# Substitutions at a nanobody interface

The target is a conserved domain protein from Eubacteriales.

Target sequence: MYFSSEYADVQLWKGKSLLTWKKRATFDNYRAPATAALELIRQHGCDMVIDARNGFEDEKEDVEWGFAFLLPEMAKSGCRKVWFIMNEVNDIAEEMDMWTAEFLKYFEVGKVDDPEKIGD

Starting nanobody, numbered sequentially along the chain: EVQLLESGGGEVQPGGSLRLSCAASGFTVSSYIMHWYRQAPGKQREWVSTIYRSGGTDYASSVKGRFTISRDNAKNTLYLQMSSLRAEDTAVYYCAKVHDWKEEGDDFLYWGQGTLVTVKP

Predicted complex (target, then binder):
């Protein structure tokens, strides 16, 4: 376990930076796990997995920070593909469409409902 | 069946203009987020521009102020108006449809076949 808080866990998993959301986070509680996931990408030049089965609607300021800082820094650090783990039915579909479009500016994007569907 | 057919590419002098078209079938262009990408020989694919379902637009810094993305919903067609063209704009240009998020999958983009734009030195 590289990073752990009440809100999220971050670890190297199958050679990827795995960010697992546990509950809604804002501002520092959001950005600290996301930055830890970026740090693993910087160290390993690896792809990323976001387990968003406990996903939530983000604060506008955190979305703007993600677009302006997080995604560009991931791309500079060697990330080429991002996987999302999500339930088939979720309440944040419109927000996920927005995030997917932004990720696609930098990365290939995959979506699964089970982490075991992500290969090495 | 989804199909995307790009056209309007060609040879042009520096400072010239071209309008690329992307005729879509099998889906309604205005119901999806649409991208333009380009790929120069020996380089990675580069995002160029986006039009959102709302009609809002976004551009890569390298083309902002020179390129305009638009759509014609009656013709189900996406456009890229290119002006002030430079040698570094030489590439194959692709339109792409962003897939619905509710589906599982690898790669959320459906691509056209591309159209070649050549800007002569």
């Amino acid at each position: 376990m590289y990073f752990s808080s009440e809100y999220a866990d971050v670890q190297l998993w199958k050679g990827k930076s795995l960010l697992t959301w546990k509950k809604r986070a804002t501002f520092d509680n959001y950005r600290a796990p996301a930055t830890a996931a970026l740090e693993l990408i910087r160290q390993h030049g690896c792809d990323m997995v976001i387990d968003a089965r406990n996903g939530f609607e983000d604060e506008k300021e955190d979305v703007e920070w993600g677009f302006a800082f997080l995604l560009p820094e991931m791309a500079k650090s060697g990330c080429r593909k991002v996987w999302f783990i999500m339930n088939e039915v979720n309440d944040i579909a419109e927000e996920m469409d927005m995030w997917t479009a932004e990720f696609l500016k930098y990365f290939e994007v995959g979506k699964v409902d089970d982490p075991e569907k992500i290969g090495d | 069946e989804v199909q995307l057919l790009e056209s309007g590419g060609g040879e042009v002098q520096p400072g010239g203009s071209l309008r690329l078209s992307c005729a879509a079938s099998g889906f309604t262009v205005s119901s999806y987020i649409m991208h333009w990408y380009r790929q120069a020989p020996g380089k990675q694919r580069e995002w160029v521009s986006t039009i959102y379902r709302s009609g809002g637009t976004d551009y890569a810094s390298s083309v902002k102020g020179r390129f305009t993305i638009s759509r014609d919903n009656a013709k189900n067609t996406l456009y890229l108006q290119m002006s002030s063209l430079r040698a570094e704009d030489t590439a194959v240009y692709y339109c792409a449809k962003v897939h619905d998020w509710k589906e599982e999958g690898d790669d959320f983009l459906y691509w056209g076949q591309g159209t070649l734009v050549t800007v002569k030195p």

All structures and binding outcomes described here come from computational prediction, and none has been measured.

## The CDR loops and the target's helices and strands

Step 1 changes binder Lys102 to Tyr in CDR3, where the lysine only grazes target Lys111. In this model, the substitution appears to leave the nanobody far worse at binding. No reliable complex is predicted, and so slight an original contact does not explain the loss. The starting design remains the reference, the best design so far and the basis for the next step.

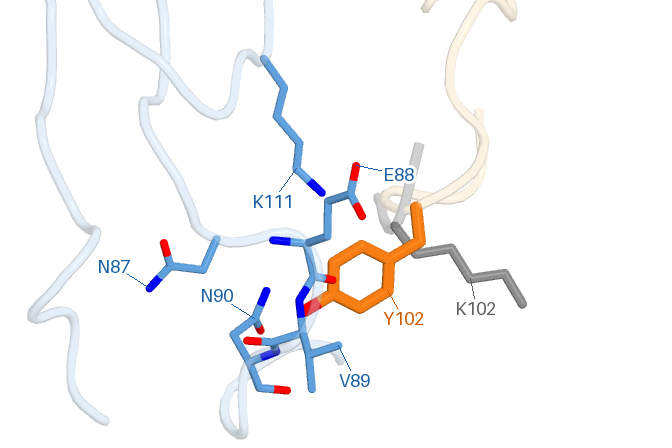
Binder Lys102 to Tyr, overlaid on the earlier pose, with the old side chain gray, the new one orange, and target residues including Glu88 and Lys111 blue. Here and below, any dashes link polar atoms that lie close in one sampled model; a bond that most other predictions lack is treated as absent in the text.

Step 2 combines Ile33 to Asn in CDR1 with Asp58 to Ile in CDR2. The isoleucine rests against target Asp97 and Ala101, while the aspartate forms a salt bridge with target Lys105 and lies near the like-charged Glu102. With both substitutions in place, predicted binding falls sharply. The model cannot place the binder with confidence. Lost nonpolar packing, the lost salt bridge or both could be responsible.

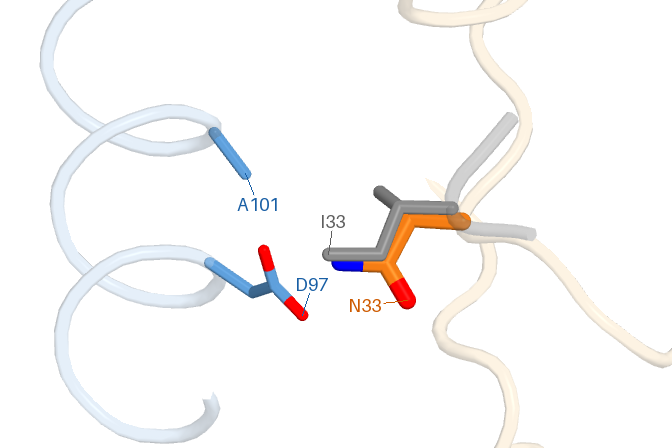
Binder Ile33 to Asn, overlaid on the earlier pose beside target Asp97 and Ala101.

Step 3 changes Phe108 to Arg in CDR3, where the ring lies against target Thr100, Val109, Gly110 and Lys111. The computed result is that binding deteriorates greatly. No dependable pose emerges, plausibly because a charged side chain is costly to bury in this patch.

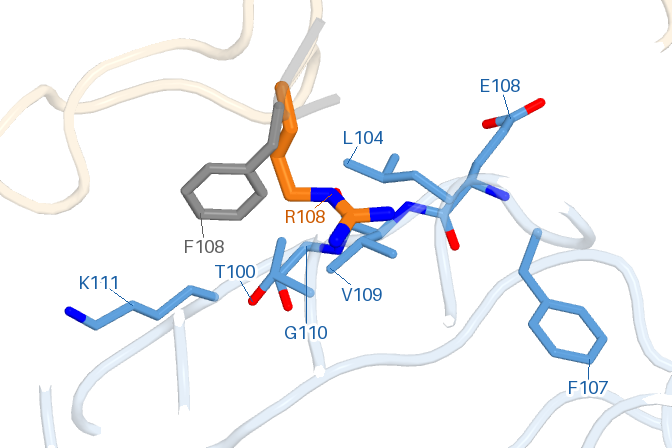
Binder Phe108 to Arg, overlaid on the earlier pose near target Thr100, Val109, Gly110 and Lys111.

Step 4 changes Phe108 to Leu, replacing the same ring on the same patch. The modelled interface is likely better than that of the reference. Leu108 contacts target Val109 and shares a backbone hydrogen bond with it, although binder Asp106 loses its salt bridge to target Lys81. A smaller hydrophobic side chain may let the loop settle against the target strand. This variant becomes the reference.

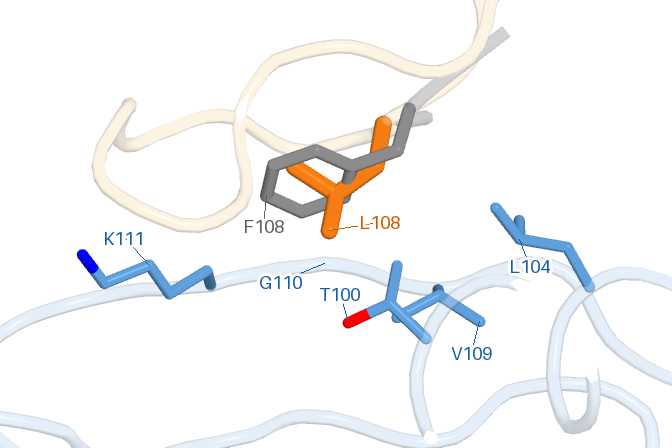
Binder Phe108 to Leu, with target Thr100, Leu104, Val109, Gly110 and Lys111.

Step 5 changes Arg53 to Leu in CDR2, where the arginine forms a salt bridge with target Asp97. The variant is predicted to be a much weaker binder than the reference. It has no well-defined placement, probably because leucine cannot supply the positive charge that pairs with the aspartate.

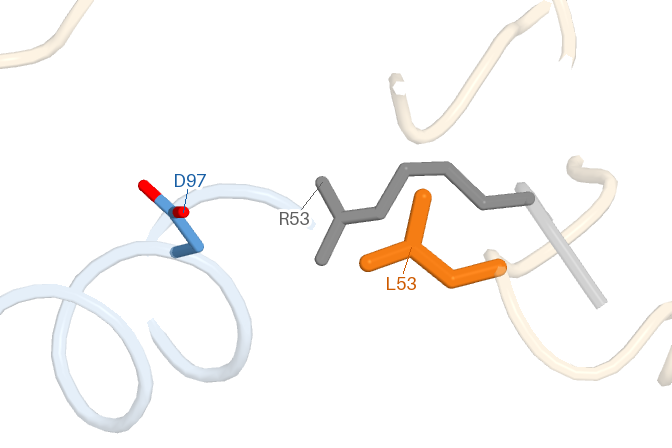
Binder Arg53 to Leu, with target Asp97.

## CDR3 along the target strand

Step 6 pairs Glu104 to Asp with Asp106 to Thr. Binder Glu104 touches target Val112 and the like-charged Asp113, hydrogen bonds to the latter's backbone, and forms a salt bridge with Lys117. Binder Asp106 lies against target Trp83 and bonds through its backbone to Lys81. In this model, the pair appears to leave the nanobody better at binding.

Asp104 now shares a backbone hydrogen bond with target Lys111, Thr106 makes only light contact, and binder Trp101 and Glu103 gain packing against target Glu88 and Asp113, respectively. The new backbone pairing may help, as may removing a negative charge near target Glu108, but this step cannot separate the substitutions. Both are carried forward.

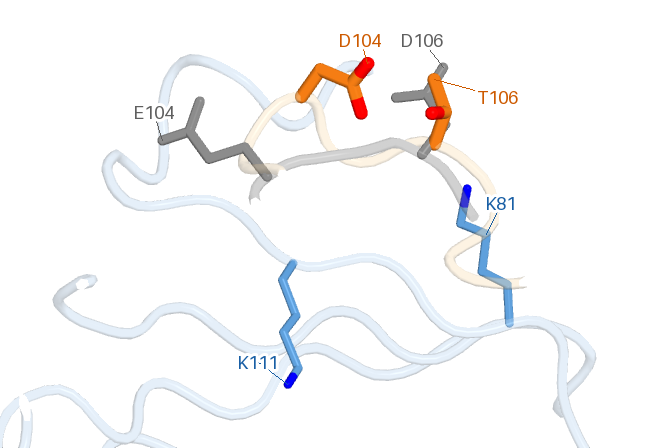
Binder Glu104 to Asp and Asp106 to Thr near target Lys81 and Lys111, with the old binder overlaid on the new pose.

Step 7 combines Gly105 to Gln with Asp107 to Met. The glycine backbone hydrogen bonds to target Lys81, Trp83 and the backbone of Lys111, while the aspartate sits against target Glu108 despite their like charges. With these substitutions in place, computed binding falls steeply. Met107 reaches target Trp83, but binder positions 104 and 105 both lose their backbone bonds to target Lys111. Losing this pairing may outweigh any relief of charge repulsion.

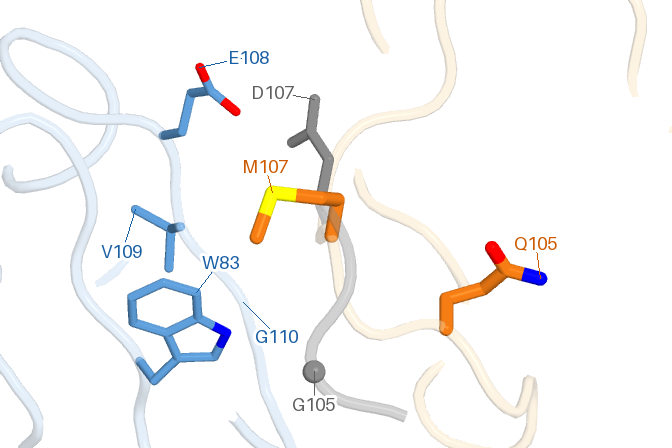
Binder Gly105 to Gln and Asp107 to Met near target Trp83 and Glu108, with the old binder overlaid on the new pose.

Step 8 changes binder Leu109 to Tyr at its contact with target Leu104. The prediction is that binding deteriorates severely. The model finds no convincing complex, which suggests that this leucine-to-leucine contact has little tolerance for a larger ring with a polar tip.

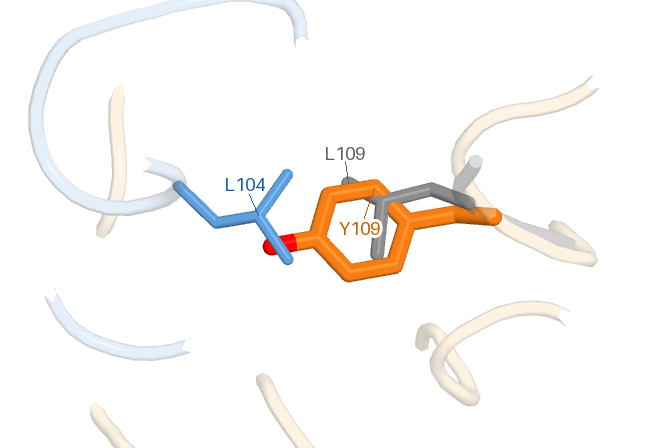
Binder Leu109 to Tyr, overlaid on the earlier pose beside target Leu104.

## Contacts around target Met86 and Asp97

Step 9 pairs Arg53 to Met in CDR2 with Trp101 to Arg in CDR3. Arg53 supplies the salt bridge to target Asp97, and Trp101 lies against target Met86, Asn87 and Glu88. The predicted interface is likely far worse than that of the reference.

The binder adopts a different pose. Met53 touches target Glu61, while Arg101 contacts target Arg24, Thr26 and Phe27 and forms salt bridges with Glu59 and Glu61. Removing two anchors at once probably disfavors the original site, and the new contacts do not compensate.

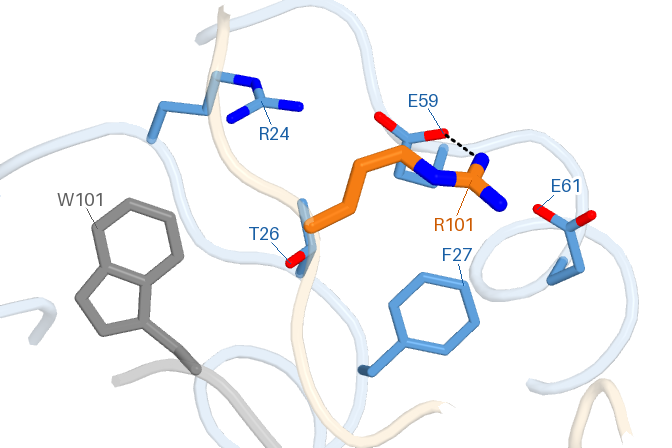
Binder Trp101 to Arg near target Arg24, Thr26, Phe27, Glu59 and Glu61, with the old binder overlaid on the new pose.

Step 10 changes Ile33 to Tyr and Asp58 to Tyr. The isoleucine touches target Asp97 and Ala101, and the aspartate pairs with target Lys105. This variant is expected to bind much more weakly than the reference. Its position on the target is uncertain. The rings may crowd the helical surface, and, as in step 2, the salt bridge cannot form.

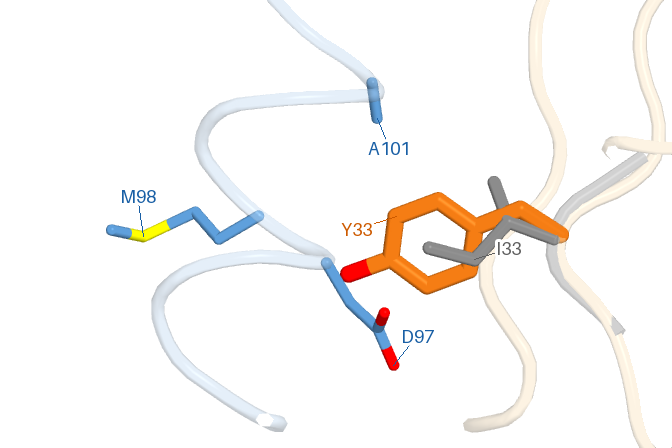
Binder Ile33 to Tyr, overlaid on the earlier pose beside target Asp97, Met98 and Ala101.

## CDR3 around target Lys111

Step 11 combines Glu103 to Leu with Thr106 to Ser. The glutamate contacts target Val112 and Asp113, close to the negative charges of Asp113 and Glu88. The threonine brushes target Lys81, Val109 and Gly110. With the pair in place, modelled binding falls a long way.

Leu103 touches more of the target and gains a backbone bond with Asp113. However, binder Trp101 loses contact with target Glu88, and binder Gly105 loses its bonds to target Lys81 and Trp83. The local gain may come at the expense of the whole loop's fit.

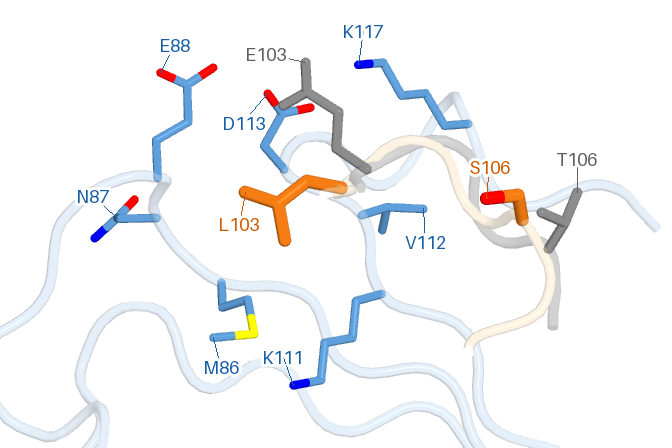
Binder Glu103 to Leu and Thr106 to Ser, with target residues including Met86, Glu88, Lys111 and Asp113.

Step 12 changes Asp107 to His and Leu108 to His. The aspartate touches target Glu108, while the leucine lies along target Val109, Gly110 and Lys111 and pairs with the Val109 backbone. The computed outcome is that binding deteriorates greatly. No trustworthy pose is found. A polar ring at binder position 108 may be unsuitable, consistent with step 3, although His107 could also contribute.

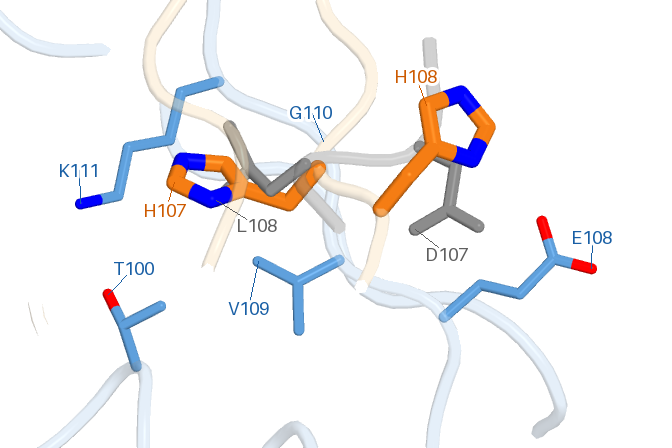
Binder Asp107 to His and Leu108 to His, with target Thr100 and Glu108 through Lys111.

Step 13 changes Gly105 to Tyr, where the glycine backbone bonds to target Lys81, Trp83 and Lys111. In this model, the substitution appears to improve binding. Of those bonds, Tyr105 keeps only the backbone pairing with Lys111, which Gln105 lacks in step 7.

Elsewhere, binder Tyr52 gains contact with target Ala101, binder Arg53 bonds to the backbone of target Ile92, and binder Trp101 reaches target Phe84 while leaving Glu88. Binder Glu103 also moves off the like-charged target Asp113. The benefit therefore seems to come from a resettling of the interface more than from the ring's own contacts. Tyr105 joins the reference.

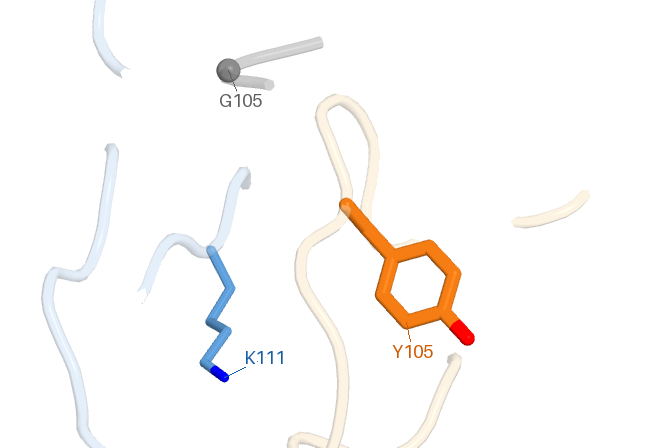
Binder Gly105 to Tyr beside target Lys111, with the old binder overlaid on the new pose.

Step 14 changes Asp104 to Glu. In the current reference, the aspartate forms salt bridges with target Lys111 and Lys117, touches Val112 and bonds to the Asp113 backbone. The computed interface is likely far poorer than that of the reference. Glutamate keeps most of these contacts but loses the Lys111 bridge, while binder Arg53 loses its bond to target Ile92 and binder Trp101 its contact with target Val89. Since the charge is unchanged, the extra methylene probably misplaces the carboxylate.

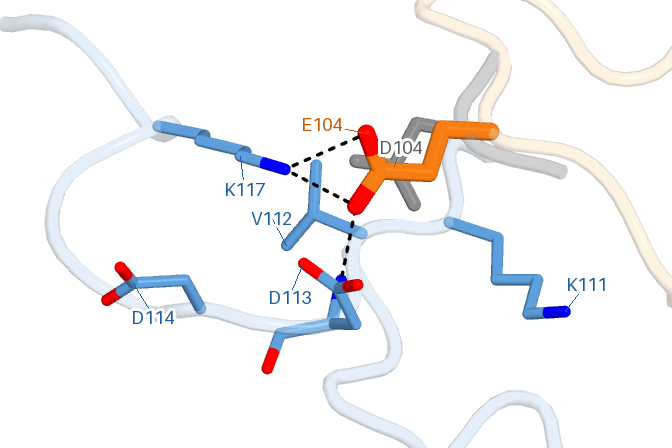
Binder Asp104 to Glu, with target Lys111 through Asp114 and Lys117.

Step 15 pairs Lys102 to Trp with Asp104 to Glu. The lysine now rests against target Glu88, and the aspartate bridges target Lys111 and Lys117. The variant is predicted to be a far weaker binder than the reference. Trp102 only skims target Glu88 and Lys111, and Glu104 again misses the Lys111 bridge. Because Glu104 alone causes a large predicted loss, the effect of tryptophan remains unresolved.

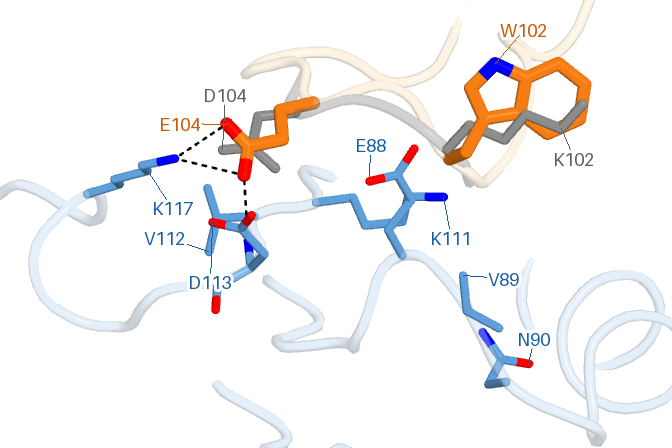
Binder Lys102 to Trp and Asp104 to Glu, with target residues including Glu88, Lys111 and Lys117.

## The whole interface

The best design is the reference from step 13, which carries Glu104 to Asp, Gly105 to Tyr, Asp106 to Thr and Phe108 to Leu. It is predicted to bind far better than the starting nanobody, and its interface is modelled with confidence.

Final sequence: EVQLLESGGGEVQPGGSLRLSCAASGFTVSSYIMHWYRQAPGKQREWVSTIYRSGGTDYASSVKGRFTISRDNAKNTLYLQMSSLRAEDTAVYYCAKVHDWKEDYTDLLYWGQGTLVTVKP

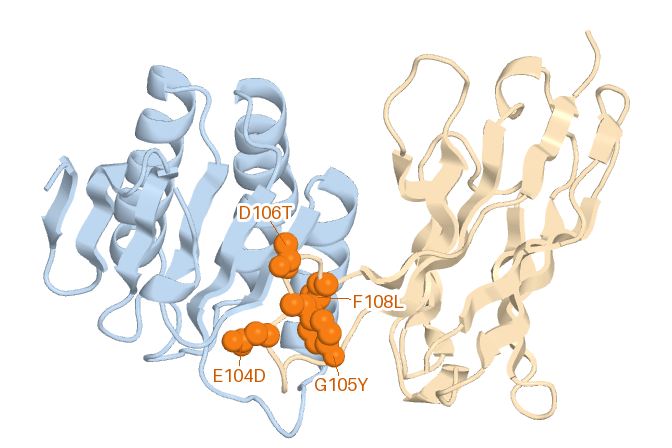
The final complex, with the target pale blue, the binder pale orange, and side chains that differ from the start shown as orange spheres.

The predictions favor a CDR3 that pairs its backbone with target Val109 and Lys111. Within that loop, they prefer leucine to phenylalanine at 108, tyrosine to glycine at 105, and aspartate to glutamate at 104, where the shorter acid engages two target lysines. Thr106 is supported only as part of a pair. Binder Trp101 covers a largely hydrophobic target patch that includes Phe84, Met86, Val89, Ile92 and Met96, while binder Leu109 meets target Leu104.

On the helical surface, the favored arrangement has binder Arg53 opposite target Asp97, binder Asp58 opposite target Lys105, and a nonpolar Ile33, although binder positions 33, 58 and 101 are varied only in paired substitutions. The predictions argue against removing these charge pairs, placing arginine at binder position 108 or tyrosine at 102 or 109, and gaining side-chain contacts at the cost of backbone pairing with the target strand.